# Shaping a nanobody against Cas2

A single arginine stands among several lysines on a helical face of Cas2, a CRISPR-associated endoribonuclease from an unclassified Bacteroidota bacterium. This positively charged face is our target, and the binder is a 116-residue nanobody. Every structure and binding outcome here is a computer prediction, with no laboratory measurement behind it.

Target sequence: MNNVIIVTYDISNNKTRTHFSKFLEKYGVRVQFSVYEIQNSKRILDIVQNAIQAKFKKRFESGDSVYLFKANHNDTIRYGSAALIDKDLIIL

Starting nanobody: EVKLVESGGGLVQPGGSLRLSCAASGSVSQFDIMGWYRQTPGKQRDLVADILDDGDAFYGDSVKGRFTISRDNTKNTVYLQMNSLKPEDTAVYYCYGDDDVTPQYWGQGTQVTVSS

Structure prediction before any mutation:
């Protein structure tokens, strides 16, 4: 699978942010403080979107946001510690 | 197999109180969120309240200030203290739990009736 989903968020409430990051760790790899990479699969996307709708969205404050971007893993340009996650072991 | 078992429903006069309980059985797994929805005939289930495993609670507007949700993580049990009950609170109350898997776990429902 060359395509992945990048989940990036800006959540101001500390408890909500911590809970969201712990949730994402079950389904993906943290690539930056508020950025996760997850598989582009319908099942995982459904789980993540349903959790946002059922648990997290109601707890957002004004200005909070979550984005899910589709990205091609092999076309991503990486610098620094990001270059370490460009391993074949993640792609399967 | 996980089952959610509700108790504490019944008939109460307006202004009265009830306490609902819901215990998860058959698993020591922890739910990230537990809570209560309610449903009147012909309508969708409405959120009453829910609570995260760290105690962060959220309430529907119609019950805020009157209802209090709490949970005991060691017993996988959620409670709903309902005070100052009104006839419009009459509904079937459903316990639910979510451990990130879809579909969510739901209880069988317990009837709360507030007679005028």
């Amino acid at each position: 699978m060359n395509n992945v989903i990048i989940v990036t968020y800006d959540i101001s409430n500390n408890k909500t942010r911590t809970h969201f990051s712990k949730f994402l760790e079950k389904y993906g790899v943290r690539v930056q403080f508020s950025v996760y990479e997850i598989q582009n699969s319908k099942r995982i996307l459904d789980i993540v979107q349903n959790a946002i709708q059922a648990k997290f969205k109601k707890r957002f404050e004004s200005g909070d946001s979550v984005y899910l971007f589709k990205a091609n893993h092999n076309d991503t340009i990486r610098y620094g510690s990001a270059a370490l996650i460009d391993k074949d072991l993640i792609i399967l | 197999e996980v089952k959610l078992v509700e108790s504490g429903g019944g008939l109460v006069q307006p202004g009265g109180s009830l306490r609902l309980s819901c215990a998860a059985s058959g698993s020591v797994s922890q739910f990230d969120i537990m809570g209560w929805y309610r449903q009147t005939p012909g309508k969708q289930r409405d959120l009453v309240a829910d609570i995260l495993d760290d105690g962060d609670a959220f309430y529907g507007d119609s019950v805020k200030g009157r209802f209090t949700i709490s949970r005991d993580n060691t017993k996988n049990t959620v409670y709903l203290q309902m005070n100052s009950l009104k006839p419009e609170d009459t509904a079937v109350y459903y316990c639910y739990g979510d451990d990130d898997v879809t579909p969510q776990y739901w209880g069988q429902g317990t009837q709360v009736t507030v007679s005028s």

Residues are numbered sequentially along each chain, without an antibody numbering scheme. At the start, the binder's D32 and D100 form salt bridges with target K26 and K55, its D50 with K58 and R59, and its D56 with R59. Binder I33, L47, L52 and F58 add nonpolar packing.

## D98V

Problem: What happens when aspartate 98, in the binder's CDR3 loop, becomes valine?

Solution: Predicted affinity falls. The aspartate only grazes target K55, yet without it the variant has no reliable modelled placement. The lost negative charge may matter in this setting, but the contacts do not settle it.

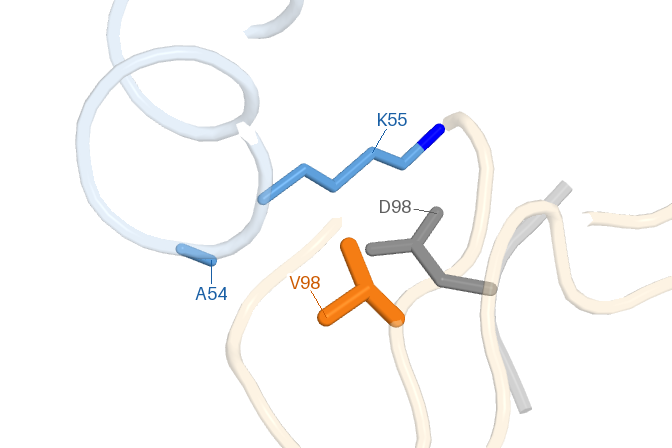
D98V near target A54 and K55, with the old side chain gray, the new one orange and target residues blue. In every panel, a dashed line is a polar contact in that particular model; the text goes by what most predictions agree on, which may be fewer bonds.

## D98T

Problem: How does threonine fare at the same position?

Solution: It comes out behind the starting design in the prediction. Threonine is polar but, like valine, branched and uncharged beside target K55. Again the binder cannot be placed with confidence, and D98 stays.

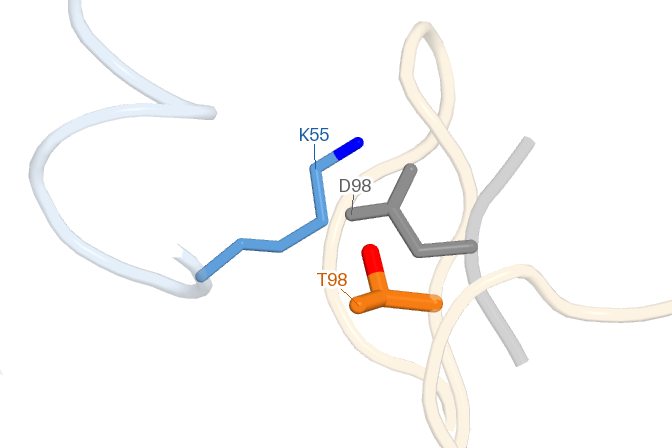
D98T beside target K55.

## L52F

Problem: What if leucine 52, in CDR2, becomes phenylalanine?

Solution: The modelled interaction gets much stronger, making this the best design so far. The ring keeps leucine's packing against target H19 and R59 and also reaches F56, which suggests that a larger aromatic surface fits this patch. Elsewhere, binder D100 gains a backbone hydrogen bond to target Y27, while binder D56 loses its salt bridge to R59.

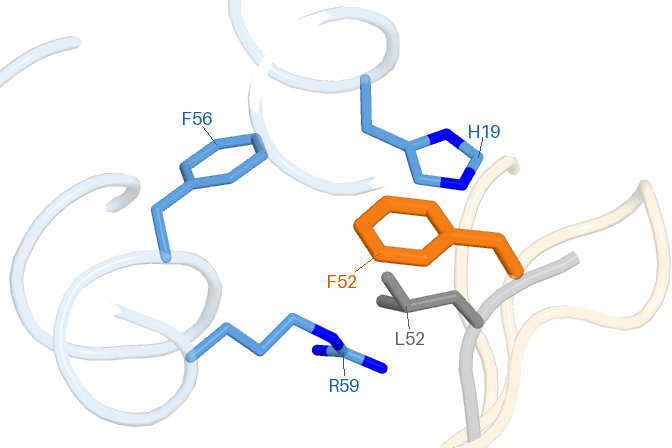
L52F with target H19, F56 and R59.

## I33E, D56E and F58M

Problem: What do I33E in CDR1 and D56E and F58M in CDR2 do together?

Solution: They are expected to reduce affinity sharply and are dropped. Binder E33 replaces packing on target K55 with a salt bridge. E56 gives up target H19 and pairs with R59, while M58 shifts from K58 to K55 and keeps R59. Binder L47 also leaves K58. The new salt bridges apparently cannot repay the lost packing and hydrogen bonding.

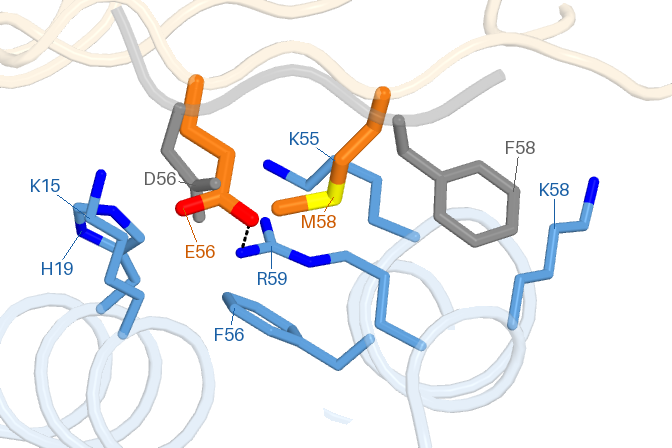
D56E and F58M among target K15, H19, K55, K58 and R59.

## D50E, F52Y and F58V

Problem: Where does the CDR2 combination D50E, F52Y and F58V lead?

Solution: The modelled interaction weakens, so the L52F design stands. Binder E50 keeps both salt bridges, but Y52 holds only target H19, losing F56 and R59. The small V58 merely brushes R59, where phenylalanine lay against both K58 and R59. Reduced packing plausibly outweighs a new hydrogen bond from binder Y37 to K58.

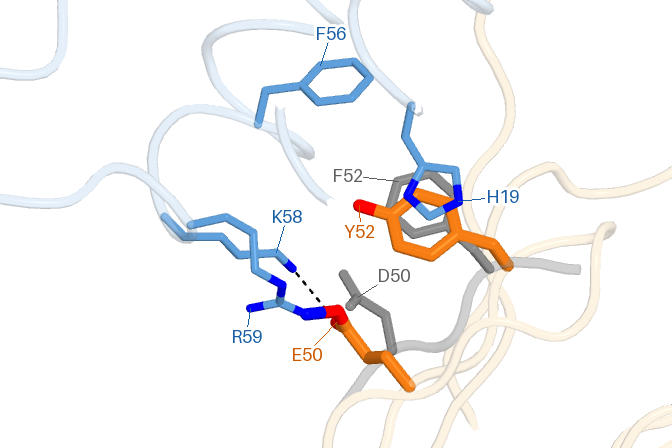
F52Y and D50E with target H19, F56, K58 and R59.

## I33Y, D50E and F52N

Problem: Suppose the binder takes I33Y, D50E and F52N. What follows?

Solution: Predicted affinity drops steeply, and none is kept. No dependable pose emerges, so the new contacts are unknown. Asparagine lacks the ring that meets target H19 and F56, though a bulkier residue beside K55 or the longer acid could also contribute.

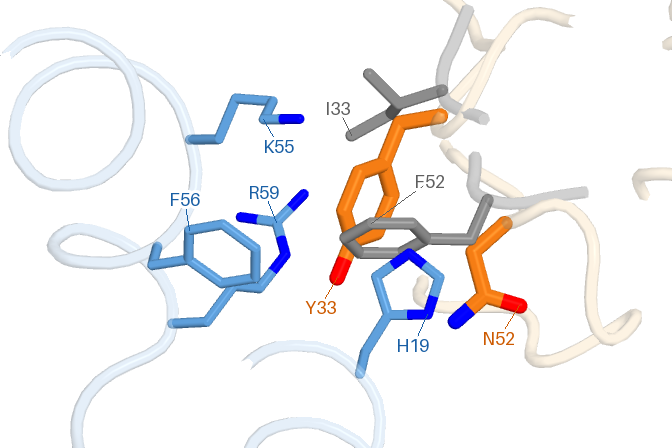
I33Y and F52N near target H19, K55, F56 and R59.

## D50S, F52V and D54E

Problem: How does CDR2 respond to D50S, F52V and D54E?

Solution: This variant lands far behind in the prediction and is set aside. Its placement is uncertain, leaving only chemistry to reason from. Serine cannot form salt bridges with target K58 and R59, valine offers less surface than phenylalanine, and glutamate may disturb the hydrogen bond that binder D54 makes to H19.

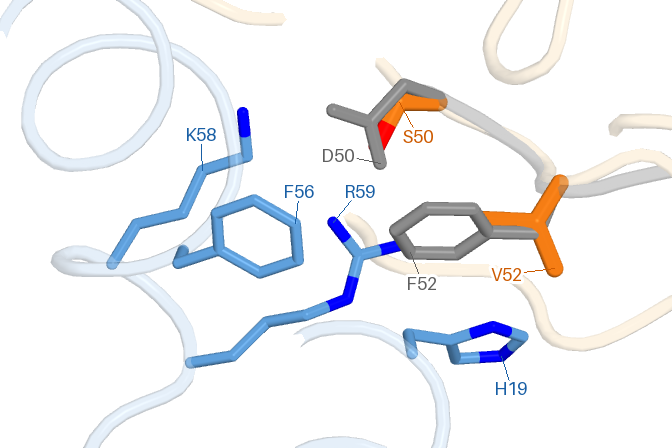
F52V and D50S laid onto the earlier design's pose, with target H19, F56, K58 and R59.

## F52W, D98V and T102A

Problem: What should we expect from F52W in CDR2, with D98V and T102A in CDR3?

Solution: Predicted affinity rises, and all three carry forward. Tryptophan keeps target H19 and F56 and trades R59 for K55. V98 packs against A54 as well as K55, and A102 settles on target N50 and A51, where threonine had no steady contact. Binder D56 regains its salt bridge to R59 and Y96 hydrogen-bonds to K58, although D32 loses K26.

Recall that D98V alone lowers the starting design's predicted affinity. Either its effect depends on the surrounding residues, or the other substitutions outweigh its cost.

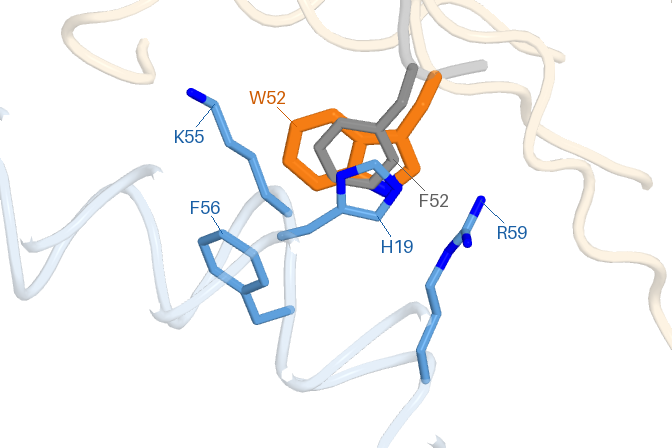
F52W with target H19, K55, F56 and R59.

## D32T, D56E and F58G

Problem: What comes of combining D32T in CDR1 with D56E and F58G?

Solution: The modelled interaction becomes far weaker, so the best design so far is unchanged. No trustworthy pose is found. Threonine removes the charge paired with target K55, glutamate lengthens an acid already bonded to R59, and glycine removes a ring resting on that arginine. Any of these could be responsible.

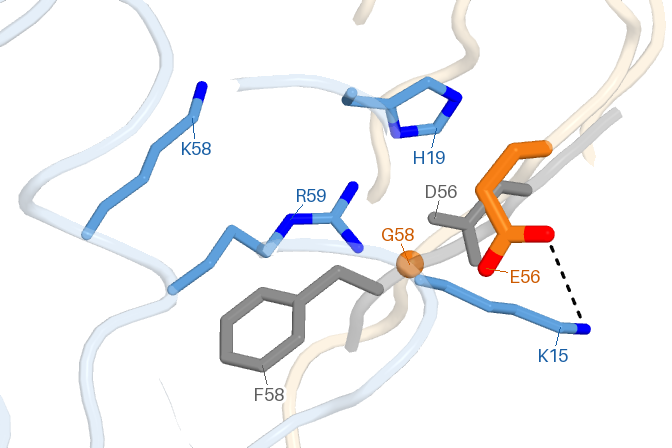
D56E and F58G near target K15, H19, K58 and R59.

## S29F, F58N and D100E

Problem: S29F, F58N and D100E place one substitution in each CDR. What is the net effect?

Solution: The set is expected to reduce affinity and is not adopted. Binder position 29 has no steady target contact before or after, and N58 still packs against R59. E100 keeps the K26 salt bridge but exchanges a hydrogen bond to Y27 for a backbone one to K55. These contacts do not clearly explain the decline.

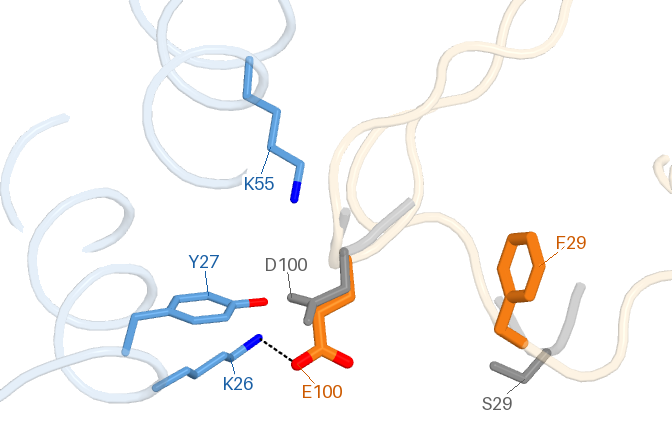
D100E and S29F, shown with target K26, Y27 and K55.

## D100E

Problem: What does D100E do by itself?

Solution: Predicted affinity is about level, and D100 stays. Either acid reaches target K26, and the exchange of Y27 for K55 as a hydrogen-bond partner seems roughly neutral. The previous decline therefore probably involves S29F, F58N or the combination.

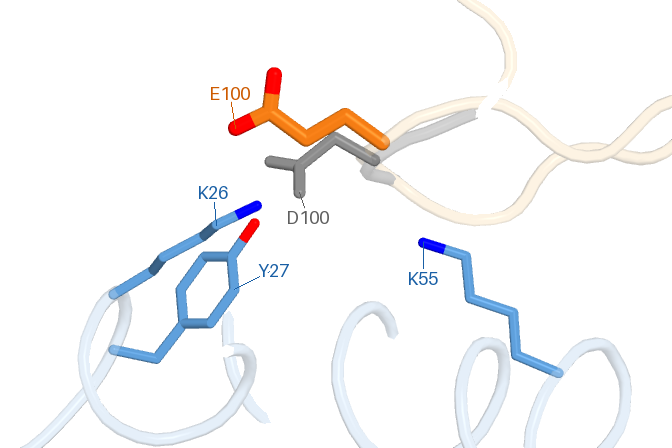
D100E beside target K26, Y27 and K55.

## D50L, D56Y and Y96F

Problem: What happens with D50L and D56Y in CDR2, plus Y96F in CDR3?

Solution: The prediction puts this variant far behind, and it is discarded. It has no convincing pose. Both acids that paired with target R59 are gone, as are the charge and hydroxyl that held K58. This basic patch likely needs polar partners, though the three effects cannot be separated.

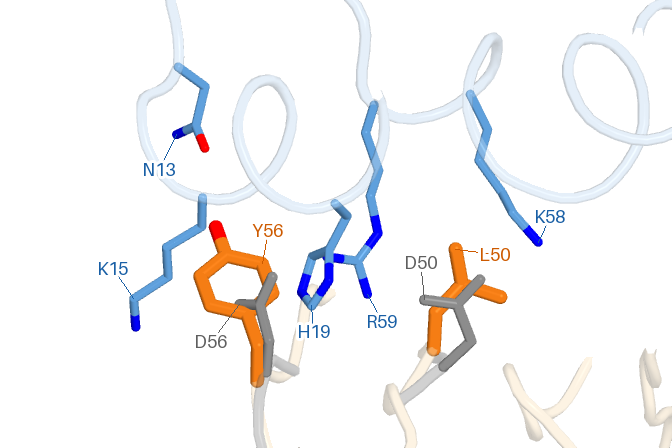
D56Y and D50L laid onto the earlier design's pose, near target K15, H19, K58 and R59.

## D56Q, D100Y and Q104H

Problem: How about D56Q, joined by D100Y and Q104H in CDR3?

Solution: Predicted affinity falls a long way, and the original residues remain. The substitutions remove the acids facing target R59 and K26 and replace the glutamine resting on A54. Lost charge pairing is a reasonable guess, but the binder's position is too uncertain to check it.

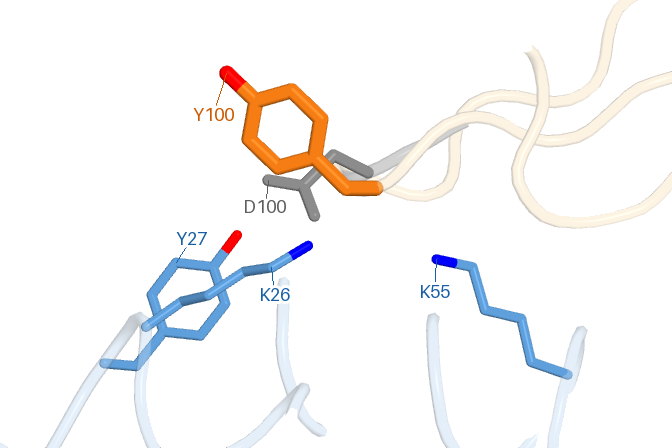
D100Y with target K26, Y27 and K55.

## I33L, F58N and P103V

Problem: Which way do I33L, F58N and the CDR3 substitution P103V move the design?

Solution: Together they are expected to enhance affinity, giving a new best design so far. L33 packs against target K55 and N58 against R59, as their predecessors did, while position 103 still has no steady contact. Binder Y37 takes over the hydrogen bond to K58, Y96 turns to the backbone of target A54, and D100 loses its K26 salt bridge. Removing proline may let CDR3 settle differently, but no single substitution can claim the gain.

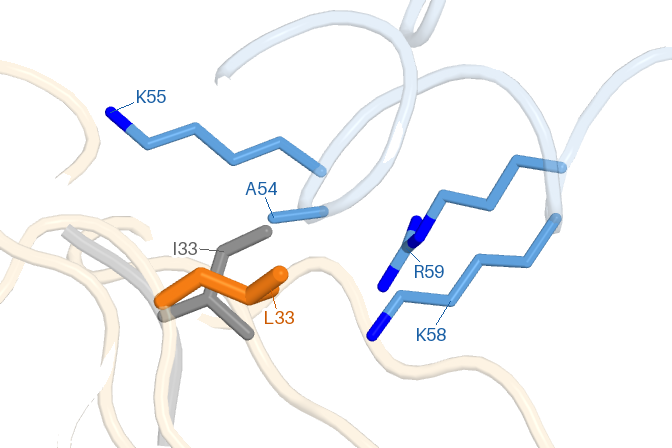
I33L near target A54, K55, K58 and R59.

## L33N

Problem: What if leucine 33 becomes the polar asparagine?

Solution: The modelled interaction is essentially unchanged, and L33 is retained. Asparagine still lies against target K55 and adds a hydrogen bond to K58. That lysine, however, loses its hydrogen bond with binder Y37 and its salt bridge with D50, so gains and losses may cancel.

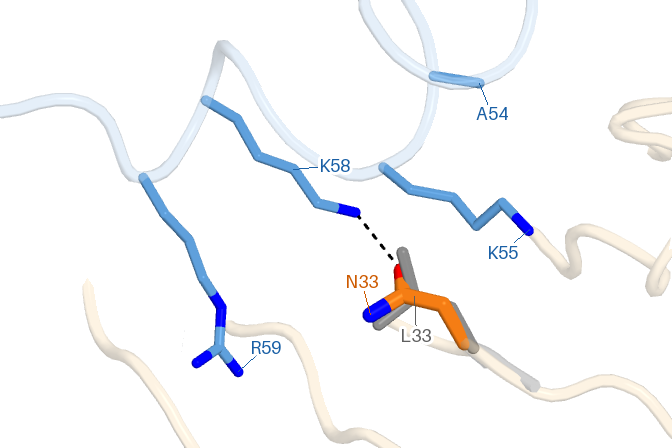
L33N with target A54, K55, K58 and R59.

## N58P

Problem: How does proline fare at binder position 58?

Solution: It comes out behind in the prediction, so N58 stays. Proline keeps the packing on target R59 and adds a backbone hydrogen bond to it. Yet binder D56 loses both its bonds to that arginine and pairs with K15, which appears to be a poor exchange.

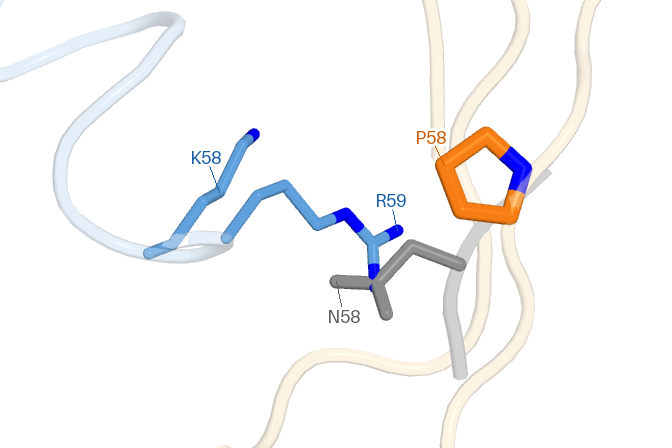
N58P beside target K58 and R59.

## W52F, A57T and Q104A

Problem: What results from W52F together with A57T and Q104A?

Solution: Predicted affinity declines, and the variant is not kept. F52 touches target H19 and F56 but takes R59 in place of K55. Binder position 57 only skims R59 either way, and A104 loses glutamine's contact with A54. Thinner packing around target A54 and K55 is a plausible cause.

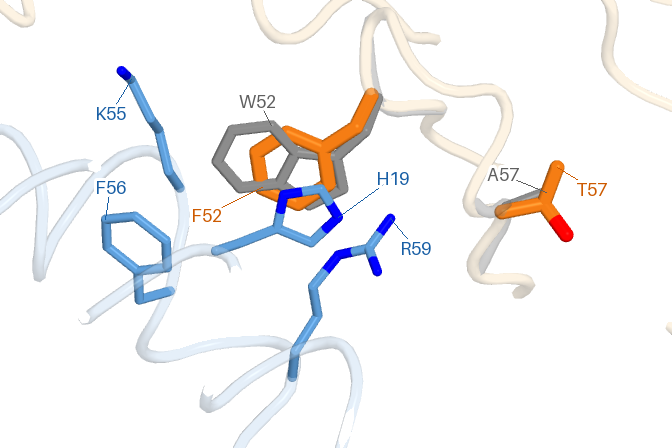
W52F and A57T with target H19, K55, F56 and R59.

## The overall best design

The best design carries I33L, L52W, F58N, D98V, T102A and P103V. It comes out far ahead of the start in the prediction, with moderate confidence in its modelled interface.

Final nanobody: EVKLVESGGGLVQPGGSLRLSCAASGSVSQFDLMGWYRQTPGKQRDLVADIWDDGDANYGDSVKGRFTISRDNTKNTVYLQMNSLKPEDTAVYYCYGVDDVAVQYWGQGTQVTVSS

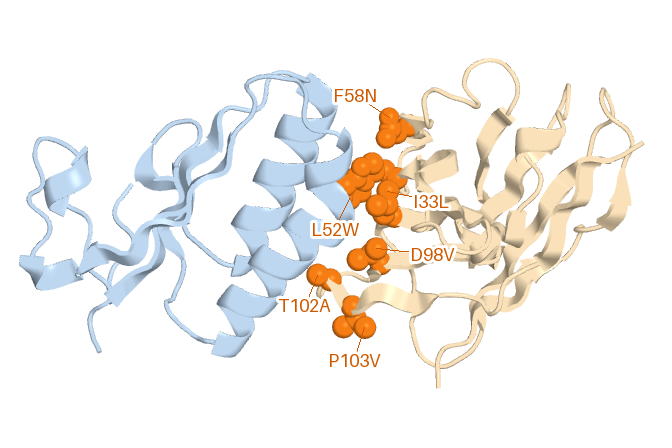
The final complex, with the target pale blue, the binder pale orange and side chains that differ from the start as orange spheres.

## What this target wants from a binder

The predictions favor a large, mostly nonpolar aromatic at binder position 52, against target H19 and F56. Phenylalanine gives the only gain isolated to one substitution, and tryptophan features in the best design. Variants carrying tyrosine, asparagine or valine there all trail, though each has other changes.

They also favor acids facing the basic residues: binder D50 toward K58 and R59, D56 toward R59, and D32 toward K55. Binder D54 and Y37 add hydrogen bonds to H19 and K58. In CDR3, compact V98, V101 and A102, along with Q104, cover the target helix from I47 to K55. Position 33 accepts leucine or asparagine, and position 100 accepts either acid.

The predictions disfavor removing several acids at once, shrinking position 52 or placing proline at binder position 58. An added salt bridge or hydrogen bond is worth weighing against whatever contacts it displaces.